Phosphinothricin acetyltransferase from Streptomyces posed a mixed chemical problem at this site: an exposed strand edge lay beside a helix whose small and nonpolar side chains were flanked by charges of both signs. A binder had to accommodate backbone, hydrophobic surface and charge together. All structures and binding outcomes described here were computed, not measured.

Target sequence: MHEIYETAVELVPAITDDLPGIVAIQNHTAATSHARFATRPHRMEERRDWFAQFAETGPYRMLVARRGNQVLGYACSQCYRDQDAFRETVEVSIGLGEDSRGQGLGTALYRALFGLLADEPVHVALAGIALPNDVSVALHRKFGFAEIGTFNEYAVKNGQYLSSLWMQRLQSTPFPGPDRSCLLP

Starting minibinder, 68 residues: DADLVEAREVEDAIIFLFREGEGFFVRVRFKGQVADFPAANPEEIPEAERQAEAKHREMVAEDALRRQ

In the starting model, binder A7 paired backbone to backbone with target L11. Binder L4, I14, F16 and F18 covered a patch including target P13, A112, G115 and L116. Salt bridges joined binder E9 to target R111, and binder R27 and R29 to target D119. Each step mutated the template, meaning the best design so far, and was compared with it.

## Step 1: A7M and R29H

With A7M and R29H introduced, the predicted verdict was severe impairment, and no reliable pose emerged. Binder A7 had paired with the target strand, while R29 had reached target G115, A118 and D119. Either added bulk or lost charge could have been responsible.

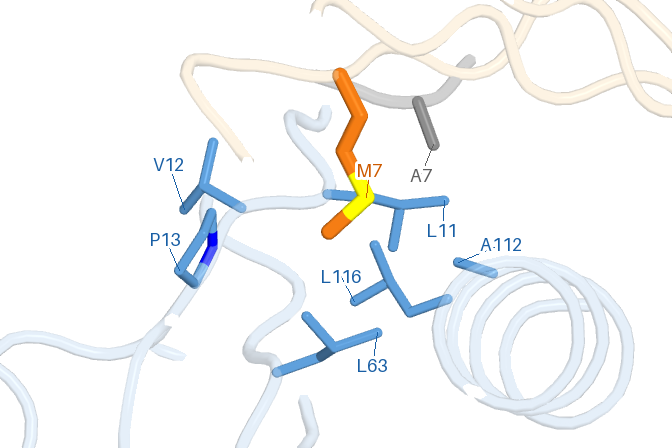
A7M near target L11, V12 and L116, with the old side chain gray, the new orange and target residues blue. These views use one predicted model apiece and draw its polar contacts as dashes; a bond that most other predictions lack is treated as absent in the text.

## Step 2: D3E and I14Q

Carrying D3E and I14Q, the binder had a far weaker predicted interaction and could not be placed confidently. D3E retained an acid near target E56, while I14Q put a polar amide where isoleucine had lain against target R111 and A112. Their effects were not separated.

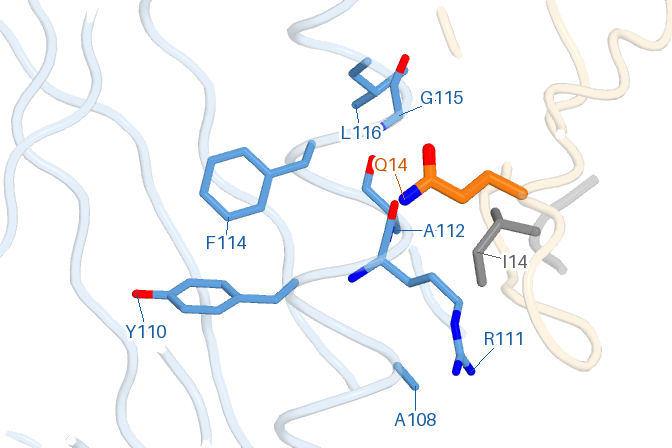
I14Q overlaid on the template pose, near target R111 and A112.

## Step 3: D1P and E6R

For D1P and E6R, the predicted call was enhanced binding, and this variant became the template. Binder position 1 lost its contact with target T57. On the first strand, E6 had sat near target E10, whereas R6 grazed target L11 and V12. Relief of charge repulsion was plausible, although proline may have contributed.

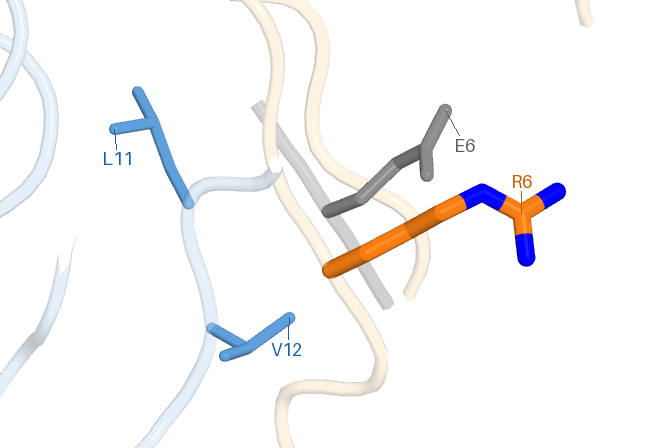
E6R beside target L11 and V12.

## Step 4: E11I and V34L

With E11I and V34L, affinity was expected to fall sharply, and the pose became uncertain. Binder loop residue E11 had hydrogen-bonded through its backbone to target R111; V34 had no stable target contact. A branched side chain might have distorted the loop, but neither mutation was tested alone.

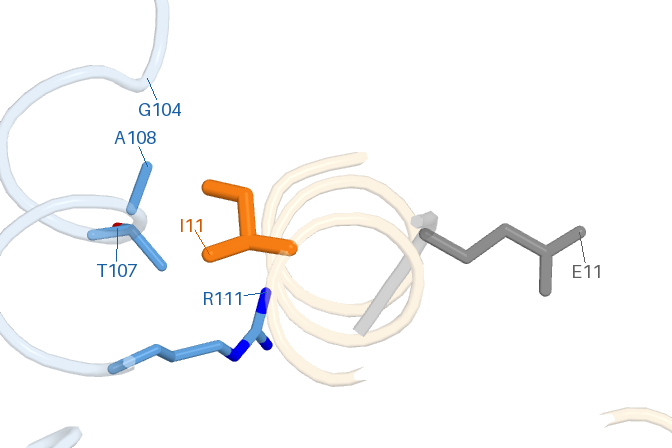
E11I overlaid on the template pose, near target A108 and R111.

## Step 5: R29M and V34W

R29M and V34W together badly hurt modelled binding, leaving no dependable pose. Methionine could not reproduce the salt bridge from binder R29 to target D119, or arginine's hydrogen bond to the target G115 backbone. The bulky tryptophan on the fourth strand may also have interfered.

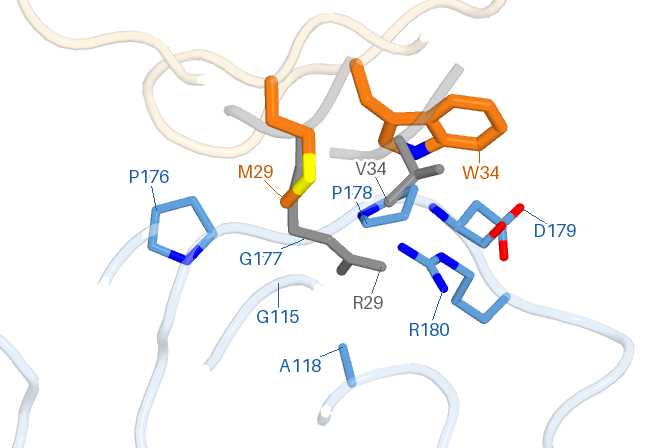
V34W and R29M near target G115, A118 and P178.

## Step 6: L4E and A35M

When L4E and A35M were introduced, the computed result was a large impairment, without a credible pose. Binder L4 had nestled against target P13 and L116, where burying a carboxylate would probably be costly. A35 had made no lasting contact, though its mutation could not be excluded as a cause.

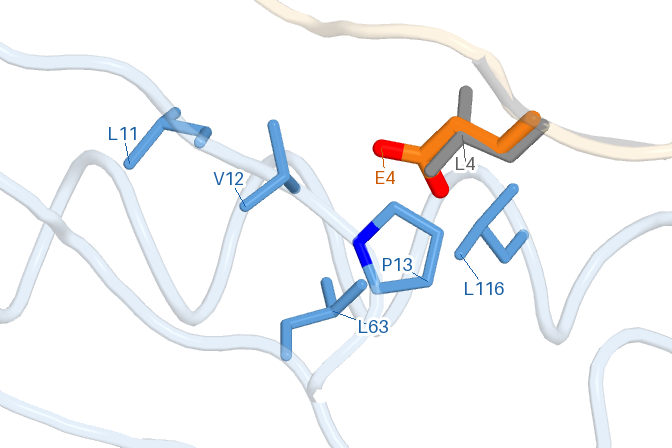
L4E overlaid on the template pose, near target P13 and L116.

## Step 7: R27H and D36V

Bearing R27H and D36V, the binder was predicted to interact far more weakly, and its placement was unresolved. Histidine, short and mostly neutral, was probably a poor substitute in the salt bridge from binder R27 to target D119. D36V removed a fourth-strand charge that had no steady target partner, with unknown effect.

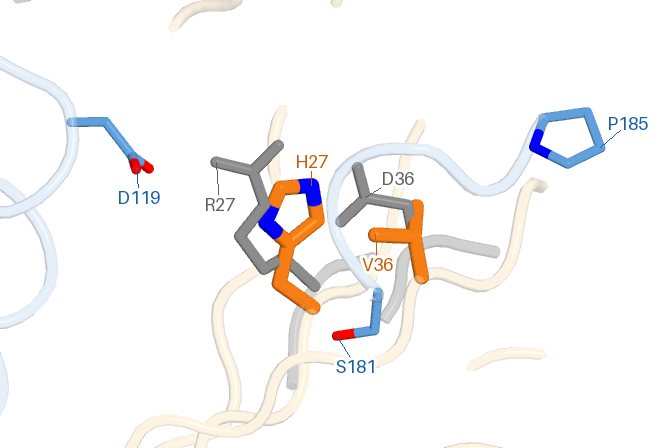
R27H and D36V with target D119, S181 and P185.

## Step 8: E9F and Q33A

The prediction for E9F and Q33A was reduced binding. Phenylalanine still touched target A108 but gave up the salt bridge to target R111, and binder R29 stopped packing against target G115. Binder position 33 stayed out of the interface, making the lost charge pair the likelier, though unproven, cause.

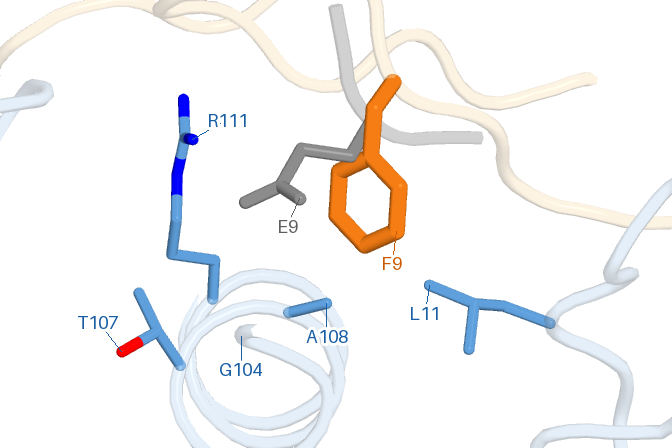
E9F near target A108 and R111.

## Step 9: D36M

With D36M, affinity was expected to decrease. Methionine gave this previously unengaged position a contact with target S181, but the pose moved, and binder R29 lost its hydrogen bond and packing with target G115. The peripheral gain apparently did not repay that disruption.

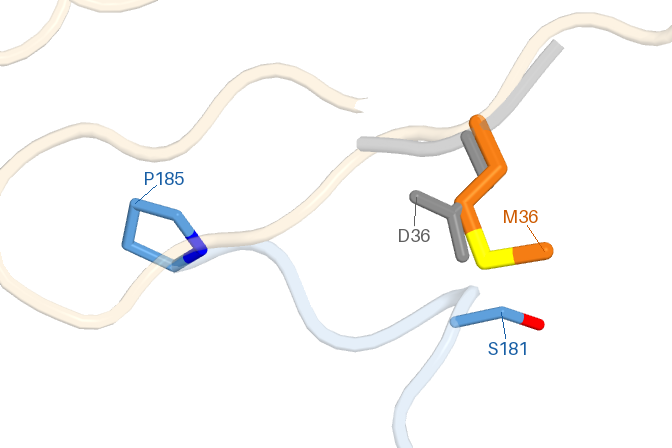
D36M beside target S181 and P185.

## Step 10: D12E

D12E helped predicted binding and was carried forward. This binder loop residue kept its backbone hydrogen bond to target R111, while binder E9 gained packing against the same arginine. The longer acid may have let the loop settle better around that positive charge.

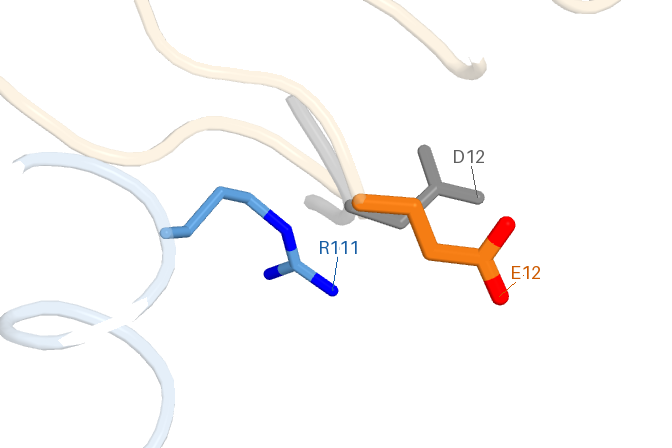
D12E beside target R111.

## Step 11: F16L

Once F16L was introduced, the computed verdict was impairment. The second-strand phenylalanine had covered target A112, G115 and L116; leucine only brushed the first two. Binder A7 gained packing with target L11, but binder E12 lost its hydrogen bond and R29 its packing. A broad ring probably suited this flat stretch of helix better.

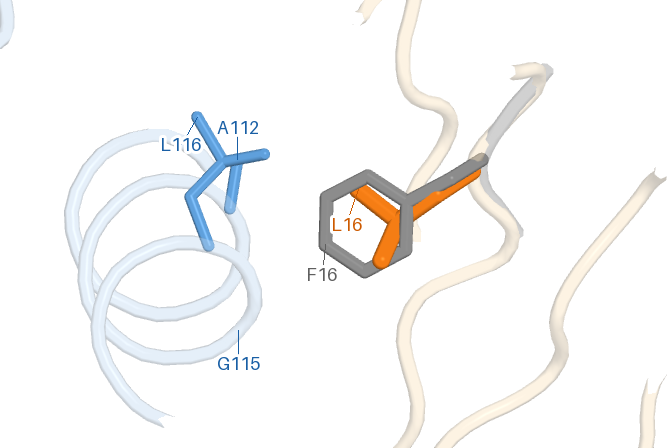
F16L against target A112, G115 and L116.

## Step 12: R8L and A13K

Carrying R8L and A13K, the binder formed a much weaker modelled interaction. Their respective light contacts with target L11 and R111 disappeared, the pose shifted, and binder E9 no longer packed against target R111. Such small contacts did not readily explain so large a loss.

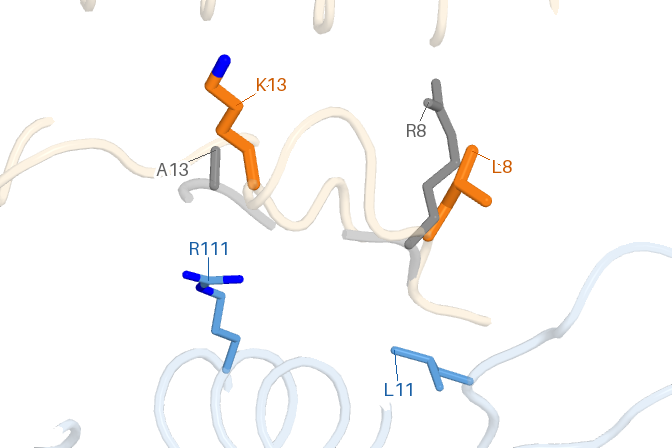
R8L and A13K with target L11 and R111.

## Step 13: D3H

For D3H, the predicted call was enhanced binding, making this the new template. Binder D3 had faced the like charge of target E56. Histidine instead hydrogen-bonded to that glutamate and rested against target T57, which apparently outweighed the loss of binder E9's packing with target R111.

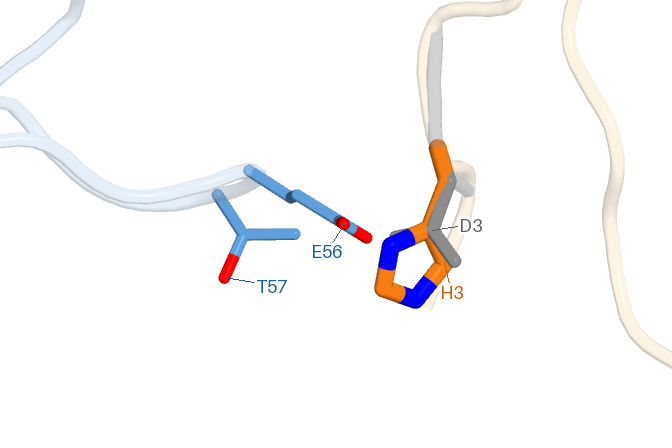
D3H beside target E56 and T57.

## Step 14: E12Y

With E12Y, affinity was expected to drop steeply, and no trustworthy pose remained. Binder E12 only skimmed target R111 in this template, so direct contacts explained little. The loop may have needed an acid near that arginine, or lacked room for a ring.

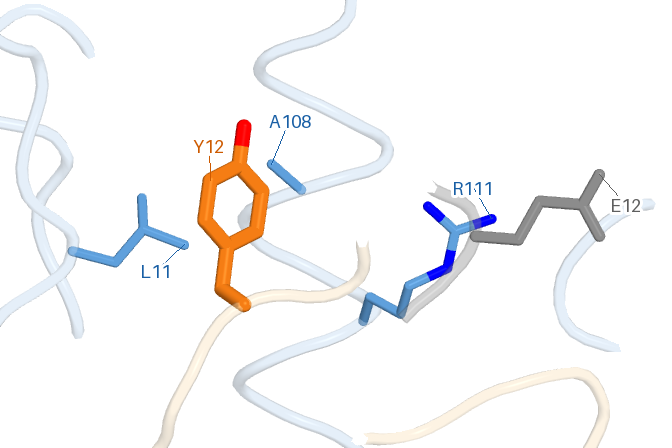
E12Y overlaid on the template pose, near target L11, A108 and R111.

## Step 15: E12I and R27E

E12I and R27E greatly hurt computed binding, with no convincing pose. The first removed an acid near target R111, and the second replaced a salt-bridge partner of target D119 with a like charge. Both plausibly worsened the charge match.

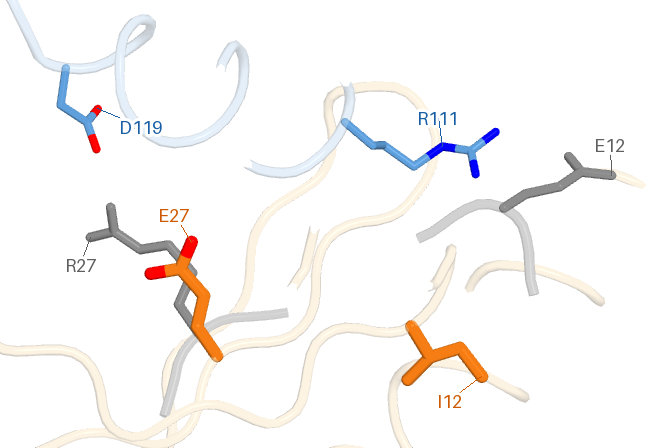
R27E and E12I overlaid on the template pose, with target D119 and R111.

## Step 16: E9F and R29S

Introducing E9F and R29S brought a large predicted impairment. Both positions lost their salt bridges, and the binder shifted. Its F9 paired with the backbone of target V9 and contacted target L11, G104, L105 and A108, while its S29 hydrogen-bonded to target R111. Binder H3, I14 and F16 each lost contacts, suggesting that the new arrangement came at the expense of the original fit.

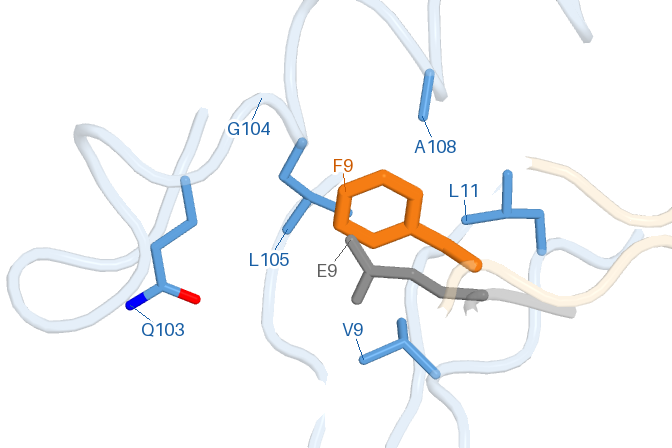
E9F with the template overlaid on the new pose, near target V9, L11 and A108.

## Step 17: H3I and A13G

With H3I and A13G, the binder formed a stronger predicted interaction and became the template. Isoleucine packed against target E56, giving up histidine's hydrogen bond and its target T57 contact. Glycine grazed target R111 as alanine had, and binder E9 regained packing there. Either mutation could have supplied the gain.

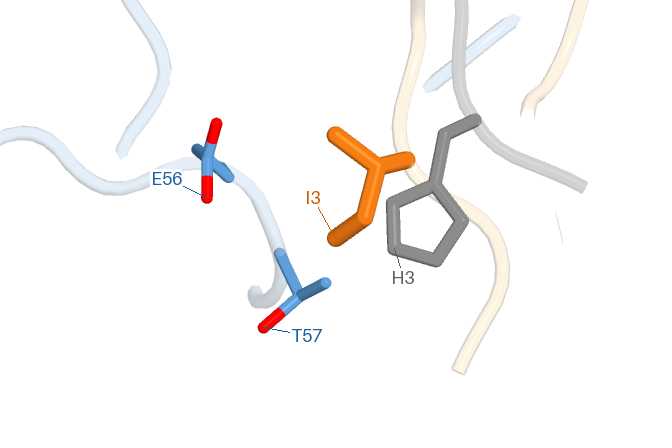
H3I beside target E56 and T57.

## Step 18: R27Y

The prediction for R27Y was greatly reduced binding. Tyrosine hydrogen-bonded to target D119 in place of the salt bridge, and binder E9 lost packing with target R111. This single mutation suggested that a neutral donor could not replace the positive charge.

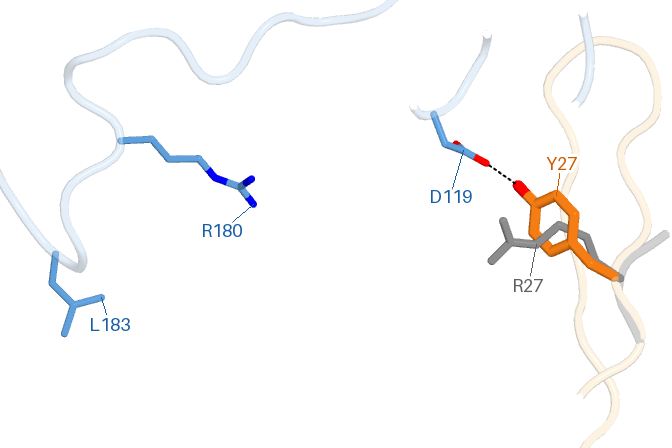
R27Y near target D119, R180 and L183.

## What the predictions favored

The best design came from step 17 and ranked far above the start in predicted binding. It carried D1P, D3I, E6R, D12E and A13G.

Final sequence: PAILVRAREVEEGIIFLFREGEGFFVRVRFKGQVADFPAANPEEIPEAERQAEAKHREMVAEDALRRQ

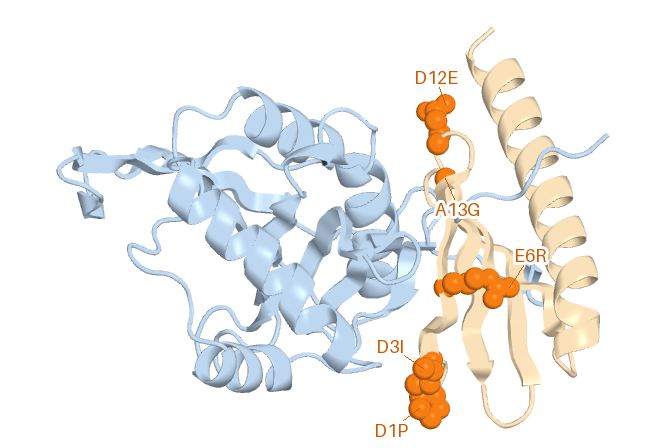
The final complex, with the target pale blue, the binder pale orange and side chains differing from the start as orange spheres.

The predictions favored a binder that paired A7 with the backbone of target L11 and covered the nonpolar patch with L4, I14, F16 and F18. Position 16 preferred an aromatic ring to leucine. Around that core, they favored an acid at binder position 9 for target R111, glutamate at 12, and arginines at 27 and 29 for target D119. The evidence at positions 4, 7, 9, 14 and 29 came only from paired mutations, and F18 was never varied.

The better models also dropped the acids at binder positions 3 and 6, near target E56 and E10. The predictions argued against polar side chains in the hydrophobic core, against trading salt bridges for neutral contacts, and against peripheral additions that displaced the binder from the target helix.